Q: The target is the probable chemoreceptor glutamine deamidase CheD from Salinisphaera: MSVAAPDLATRRYVDVHGEVHIKLLPKEYYVTDQPFLLTTVLGSCVAACLRDAAAGVGGMNHFMLPDNGDAESERIRSMIYGGHAMNRLVDELIALGARRERLEAKVFGGANVLADMRIARVGDANAEFVRAYLARARIPILAEDLGGAWPRQLQYRATTGEARVRRLRVVESALAERERGLARQAAMPGASA

The starting minibinder is: MDKKELRKKVRNNMWPYDKKKKKKGFKKLDELIKKYPDDEKKVLKEIQKALDEILGSKMREVR

The two are predicted to dock like this:
Amino acid sequence: MSVAAPDLATRRYVDVHGEVHIKLLPKEYYVTDQPFLLTTVLGSCVAACLRDAAAGVGGMNHFMLPDNGDAESERIRSMIYGGHAMNRLVDELIALGARRERLEAKVFGGANVLADMRIARVGDANAEFVRAYLARARIPILAEDLGGAWPRQLQYRATTGEARVRRLRVVESALAERERGLARQAAMPGASA
Amino acid sequence: MDKKELRKKVRNNMWPYDKKKKKKGFKKLDELIKKYPDDEKKVLKEIQKALDEILGSKMREVR
């Protein structure tokens, strides 16, 4: 399982106001010291946004399933899973000049967007995971928008920590298929918590 | 006015939109280019308003 940073040739774009965006898909992360807007779309997945304000660096990930806490999870080193995704984001921020003790967090996503798949509750599991991770790491959560029944579009300015969220009223077929696949994976023995 | 670059910017602003909403966005862009053929800044300002209206929701700050 690989960790994927976005291909900037296809993910970096300038919006109609001249602001630079880095678009993140599932399993991706990005860290920067530039005033970029990191943007993603979240259903049951979670984006953790971390920043060191003093160092002027920040980043975002997008993980799909919680870490199961199983020793076998070391064999699945993938940005799909929250544990690896969070560790990698923290490590990359430190490599760019952040200090662990100064990190602050904002967390988003964890919705249950398909009514007929709510038994699996992948969004709730992701939300629980990210809160527990940040508590153990002693990284304060300054704001959160987790849970609910709507997908979200998230924008996070890495150097200021400003976060903006928009509810998406329509679940597109591609997002719906992704959510169904995640619900099946979360229900499999030995692949989830 | 670089119509290809404008279309690219608008497409990038619509990446979470479904196909129907994207079609509406490009149709509106074409109308605005006709209305303001020599004023790129006006087209960009007006298209952002139209895109927000098409989506039916706004970005809100989370503190």

A: All structures and changes in binding discussed here are predictions, not measurements.

Q: The first candidate is Y17->F + M59->W, both in binder loops. Y17 grazes target E172, while M59 rests on target Q153, Q155 and R164 to R166. How does it fare?

A: It outperforms the starting design in silico and becomes the template, the best design so far. W59 covers the same residues, though without the backbone hydrogen bond to target R164, and F17 brushes target R166. Binder R60 gains a salt bridge to target D145. A broad ring may suit these long side chains, but either substitution could be responsible.

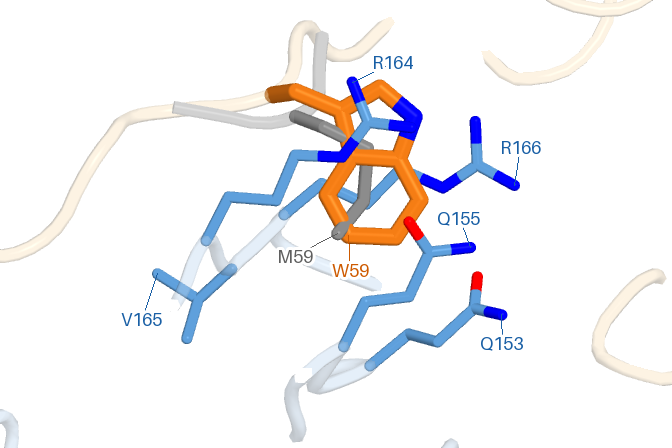
M59->W beside target Q153, Q155 and R164 to R166, with the old side chain gray, the new one orange and target residues blue. Only one of the repeated predictions is pictured each time, with dashes for its possible hydrogen bonds; the description keeps to bonds found in a majority of the models.

Q: Next is W59->Q + E61->M. W59 lies on that same patch, and E61 only skims target A163 and R164.

A: The pair is predicted to be harmful, so the template stays. No reliable binding arrangement emerges. Losing the large ring is a plausible cause, though M61 may contribute.

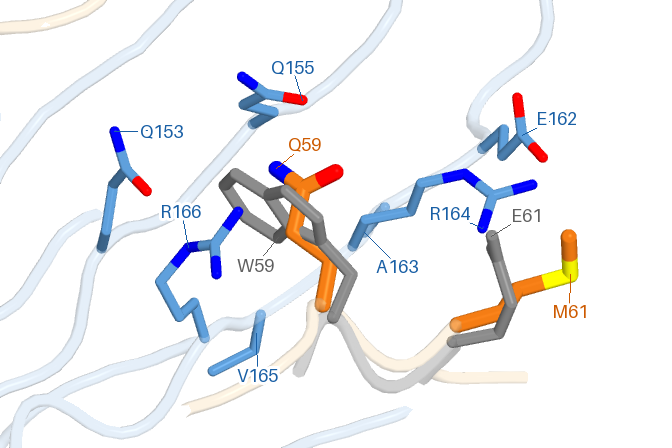
W59->Q + E61->M near target Q153, Q155 and E162 to R166.

Q: What about W15->D? This loop tryptophan lies against target Y13, K23, T39, T40 and V41.

A: It underperforms badly in silico and is dropped. The binder cannot be placed with confidence. In this template, a small charged group probably cannot replace the ring's broad contact.

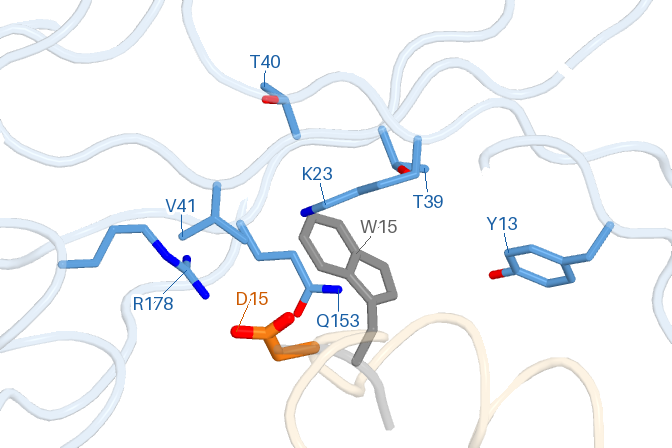
W15->D near target Y13, K23 and T39 to V41.

Q: And L55->I + R60->Q? L55, in helix 3, touches target R166 and L168. R60 has its salt bridge and a backbone hydrogen bond to target V165.

A: These are predicted to be harmless but bring no gain, so the template stands. I55 keeps only target R166. Q60 loses the salt bridge yet retains the backbone bond, which suggests the main chain matters more here than the charge.

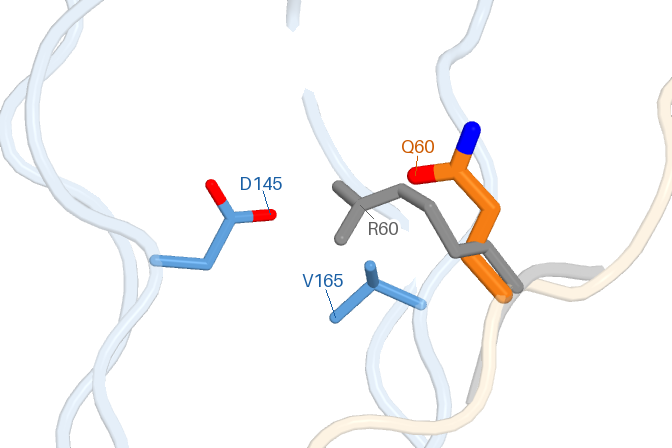
R60->Q with target D145 and V165.

Q: Q48->K + K58->Y changes helix 3, where Q48 sits on target V16 and K58 lightly meets target V165 and R166. What happens?

A: The candidate outperforms the template in silico and replaces it. K48 reaches target V16 and H17, while Y58 remains a light contact. In helix 1, binder K9 settles on target D15 and V16, and binder N12 hydrogen-bonds to the backbone of target V14. A closer fit around target V16 may explain the gain, though neither substitution is isolated.

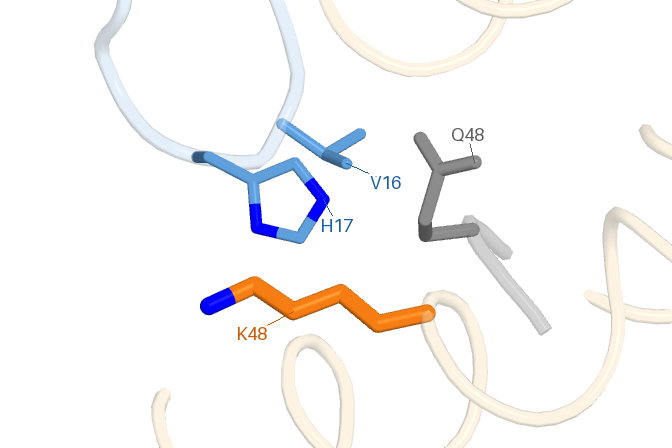
Q48->K beside target V16 and H17.

Q: In helix 1 comes K9->R + N13->T. K9 lies along target V14 to V16. N13 touches target D15 and V16 and hydrogen-bonds with V16 and R166.

A: This is predicted to be helpful, and both are carried forward. R9 covers the same three residues, and T13 keeps its contact and backbone bond with target V16. Binder W15 gains a hydrogen bond to target Y13. Arginine may suit the acidic neighborhood of target D15, but the contacts do not clearly explain the gain.

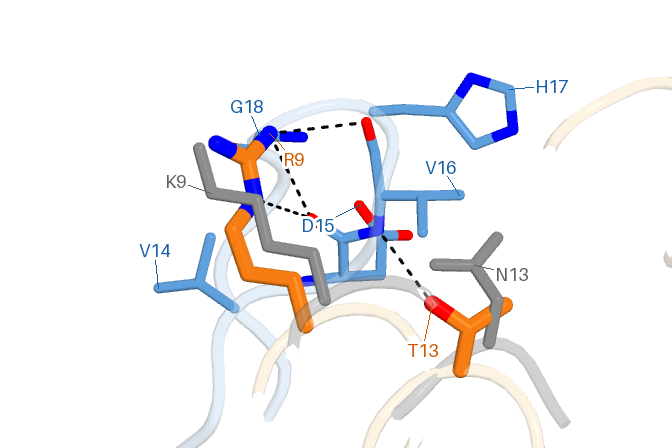
K9->R + N13->T along target V14 to G18.

Q: Now consider W15->D + P16->G. W15 currently hydrogen-bonds to target Y13 and touches K23, T40 and V41, while P16 leans on target Q153.

A: Together they outperform the template in silico and are adopted. Binder D15 keeps the bond to target Y13 and forms a salt bridge with target K23. The G16 backbone bonds to target R166, and binder D52 bonds to target H17. W15->D was very harmful alone, so glycine's flexibility may let the loop accommodate aspartate, although the substitutions adopted in between could also matter.

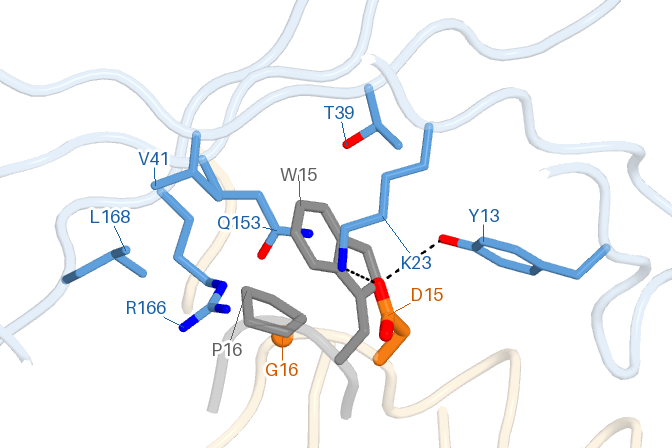
W15->D + P16->G near target Y13, K23, Q153 and R166.

Q: How does R9->I + L55->M do? R9 runs along target V14 to V16, and L55 now has no lasting contact.

A: It is predicted to be very harmful and is discarded. I9 hardly reaches those residues, M55 meets target R166, and the binder shifts. Binder N12 and T13 lose their hydrogen bonds to the target backbone. A short, branched side chain at 9 may fail to hold helix 1 in place.

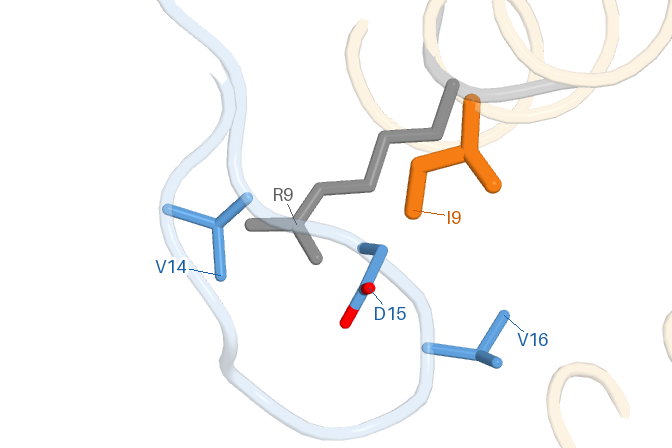
R9->I near target V14 to V16, with the old binder laid onto the new pose.

Q: Then there is D15->M + E61->Q. Binder D15 bonds to target Y13 and K23, and E61 grazes target A163 and R164.

A: In silico the result is about level, and the template is retained. M15 still rests on target Y13 but makes neither polar bond, and Q61 stays peripheral. The salt bridge therefore looks dispensable in this version of the loop.

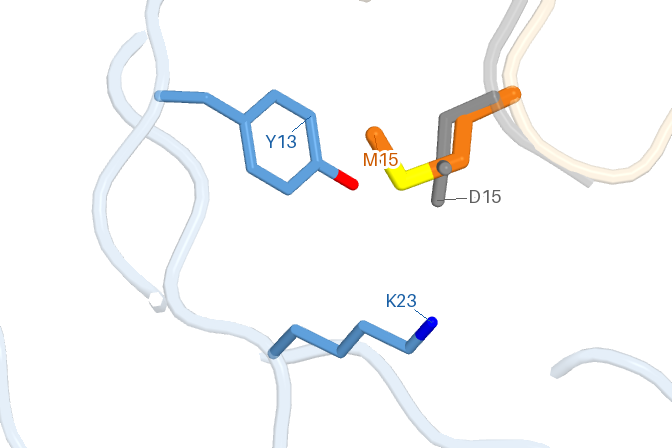
D15->M with target Y13 and K23.

Q: What of R9->I + I47->L? R9 lines target V14 to V16, while I47, in helix 3, just brushes V16.

A: The candidate underperforms by a wide margin in silico and is set aside. L47 sits against target V16, but I9 touches only target V14 and D15. The binder moves, and N12 and T13 again lose their bonds. The repeated pattern points toward the shared R9->I.

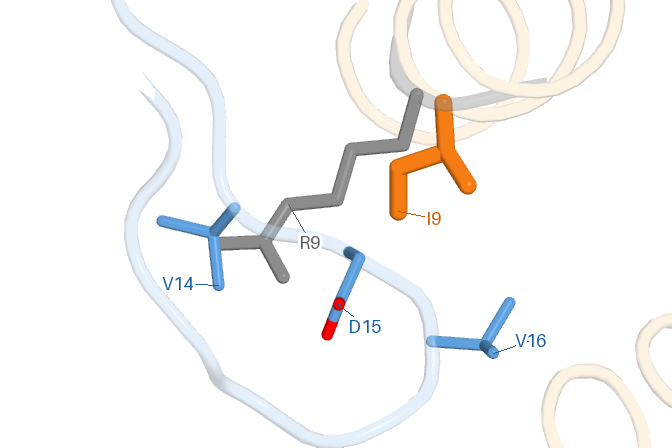
R9->I beside target V14 to V16, with the old binder overlaid on the new pose.

Q: K28->E + K34->E reverses two charges in helix 2, where neither lysine has a steady target contact. What follows?

A: The swap is predicted to be harmless, without enough benefit to replace the template. Neither glutamate engages the target, which probably explains the tolerance. Binder R9 trades its contact with target V14 for hydrogen bonds to the backbone of target D15 and V16.

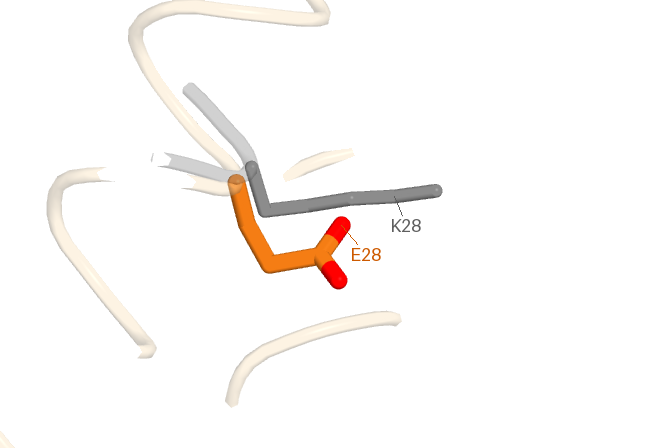
K28->E, with no target residue close enough to draw.

Q: What does R9->F do alone, replacing the arginine along target V14 to V16?

A: It is predicted to be severely harmful and is not kept. F9 finds no stable contact, the binder shifts, and the same N12 and T13 bonds disappear. This isolates position 9, which seems to need a long, flexible, polar side chain more than hydrophobic bulk.

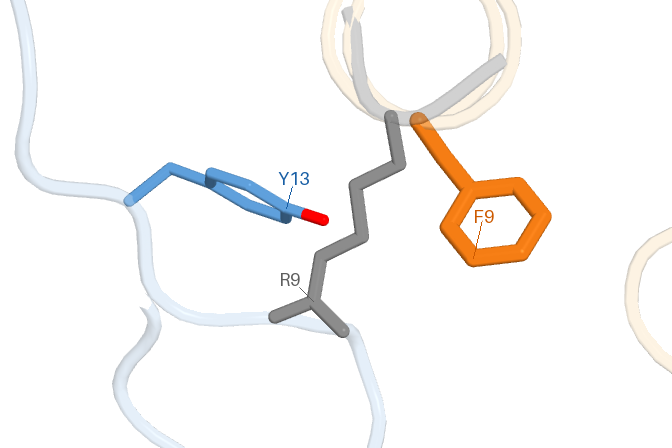
R9->F with target Y13, the old binder superimposed on the new pose.

Q: Next door in helix 1 is V10->I. The valine makes only glancing contact with target V16.

A: It underperforms in silico, leaving the template unchanged. I10 does lie more fully against target V16, so the contacts do not explain the loss. The extra carbon may crowd a tight spot.

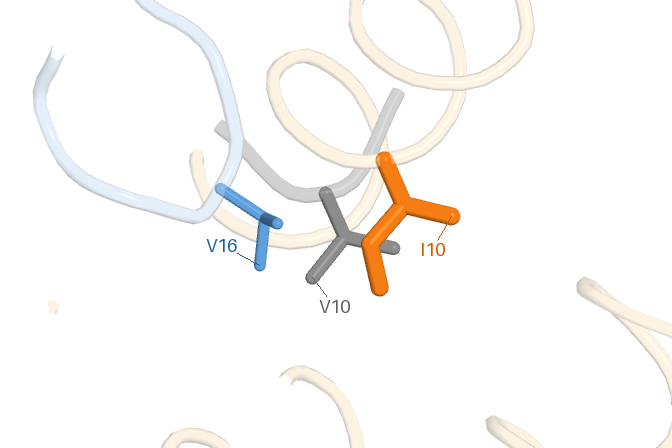
V10->I next to target V16.

Q: And N12->Y + L51->Y? N12 touches target Y13 and bonds to the V14 backbone. L51, in helix 3, rests on target V16.

A: A large predicted harm rules this pair out. Y12 reaches target Y13, D15 and H21, bonding to H21 in place of the V14 backbone. Y51 stays on target V16, but binder K48 loses its contact there. The lost backbone bond or crowding around V16 could be responsible.

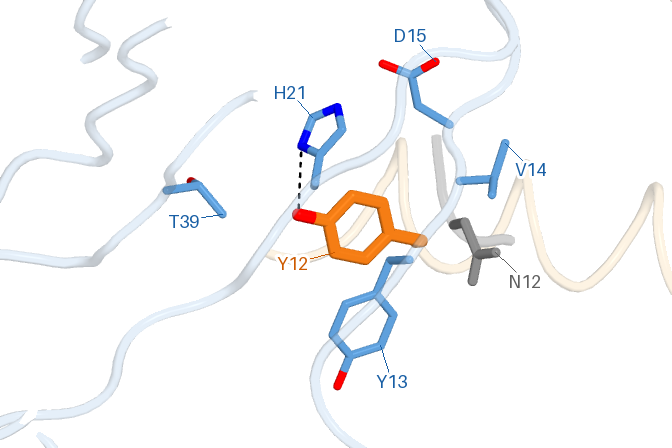
N12->Y among target Y13, V14, D15, H21 and T39.

Q: What comes of R9->K + W59->F? R9 spans target V14 to V16, and W59 covers target Q153, Q155 and R164 to R166.

A: The candidate underperforms in silico, and both original residues stay. K9 keeps target D15 and V16 but misses V14, while F59 touches the same five residues as tryptophan. Each smaller side chain may cover its patch less well, though their effects cannot be separated.

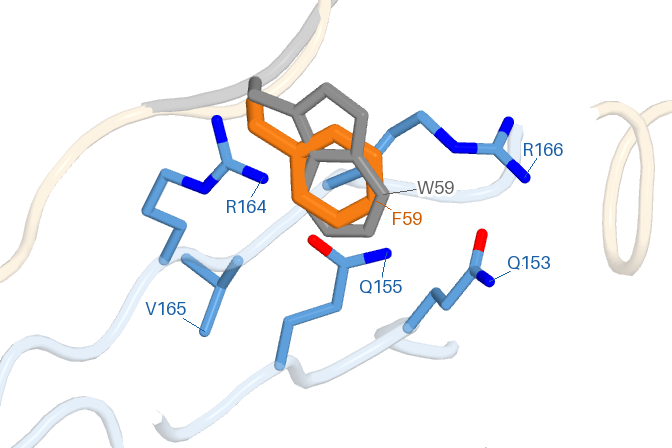
W59->F against target Q153, Q155 and R164 to R166.

Q: F17->T + Y58->N replaces two aromatics. F17 lies on target R166, and Y58 skims target V165 and R166. What is the outcome?

A: It is predicted to be strongly harmful and is rejected. N58 touches target R166, but T17 only grazes target R166 and E172, and binder G16 loses its backbone bond to R166. Aromatic rings can stack against arginine, so removing both may leave it poorly held.

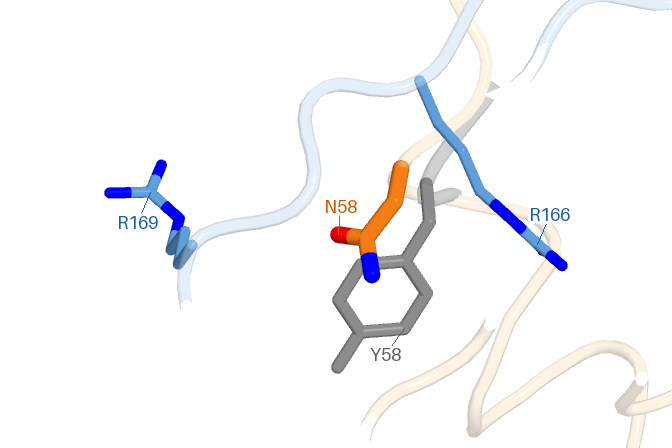
Y58->N near target R166 and R169.

Q: How about R9->M + T13->R? R9 follows target V14 to V16, while T13 touches target D15 and V16 and bonds to the V16 backbone.

A: In silico it underperforms heavily, so the template holds. There is no dependable bound structure to inspect. Methionine lacks arginine's polar tip, and arginine may be too large at 13, so either could unseat helix 1.

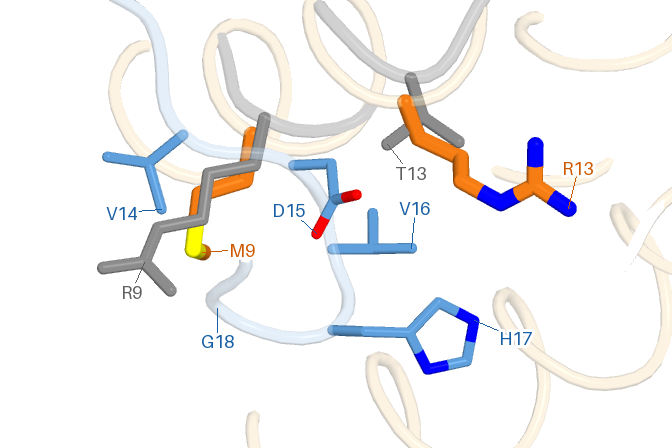
R9->M + T13->R near target V14 to G18, with the variant laid onto the earlier design's pose.

Q: What about K21->I, in helix 2? This lysine makes no persistent contact with the target.

A: It is predicted to be helpful and becomes the template. I21 makes no steady contact either. An unfavorable approach between binder R60 and target R167 disappears, but that also happens in candidates that bring no gain, so the cause remains unclear.

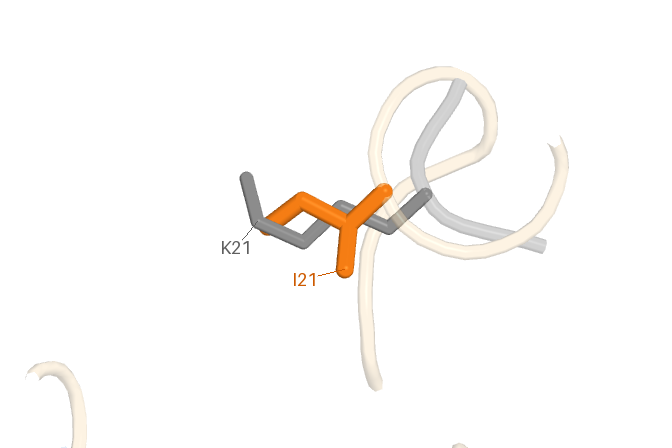
K21->I, with no target residue near enough to show.

Q: Which design is best overall?

A: That last one, which far outperforms the start in silico and has a confidently predicted interface. It carries K9->R + N13->T + W15->D + P16->G + Y17->F + K21->I + Q48->K + K58->Y + M59->W.

Its sequence is: MDKKELRKRVRNTMDGFDKKIKKKGFKKLDELIKKYPDDEKKVLKEIKKALDEILGSYWREVR

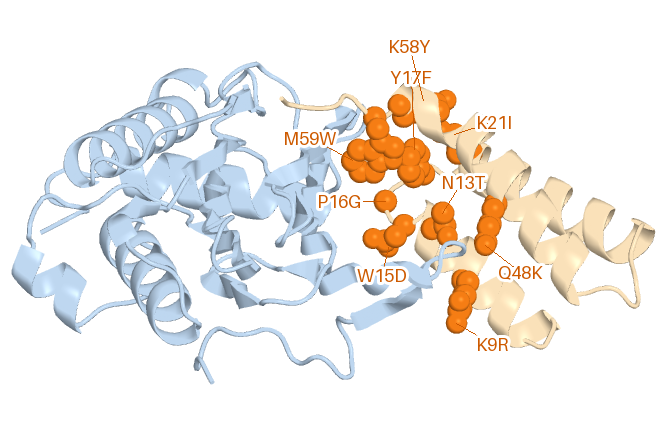
The whole final complex, with the target pale blue, the binder pale orange and side chains that differ from the start as orange spheres.

Q: What does this target want from a binder?

A: The predictions favor gripping two patches. Along target Y13 to H17, they favor arginine at binder position 9 and small polar residues at 12 and 13 that bond to the target backbone. Binder V10, K48 and L51 gather around target V16.

At target Q153, Q155 and R164 to R166, they favor tryptophan at binder position 59, with aromatics at 17 and 58 flanking R166. Binder R60 and V62 pair their backbones with the target strand. Between the patches, binder position 15 accepts aspartate or methionine in designs with glycine at 16.

The predictions disfavor hydrophobic replacements at binder position 9 and extra bulk at 10. Judging from paired substitutions, they also argue against large residues at 12, 13 and 51, and against shrinking the aromatics at 17, 58 and 59.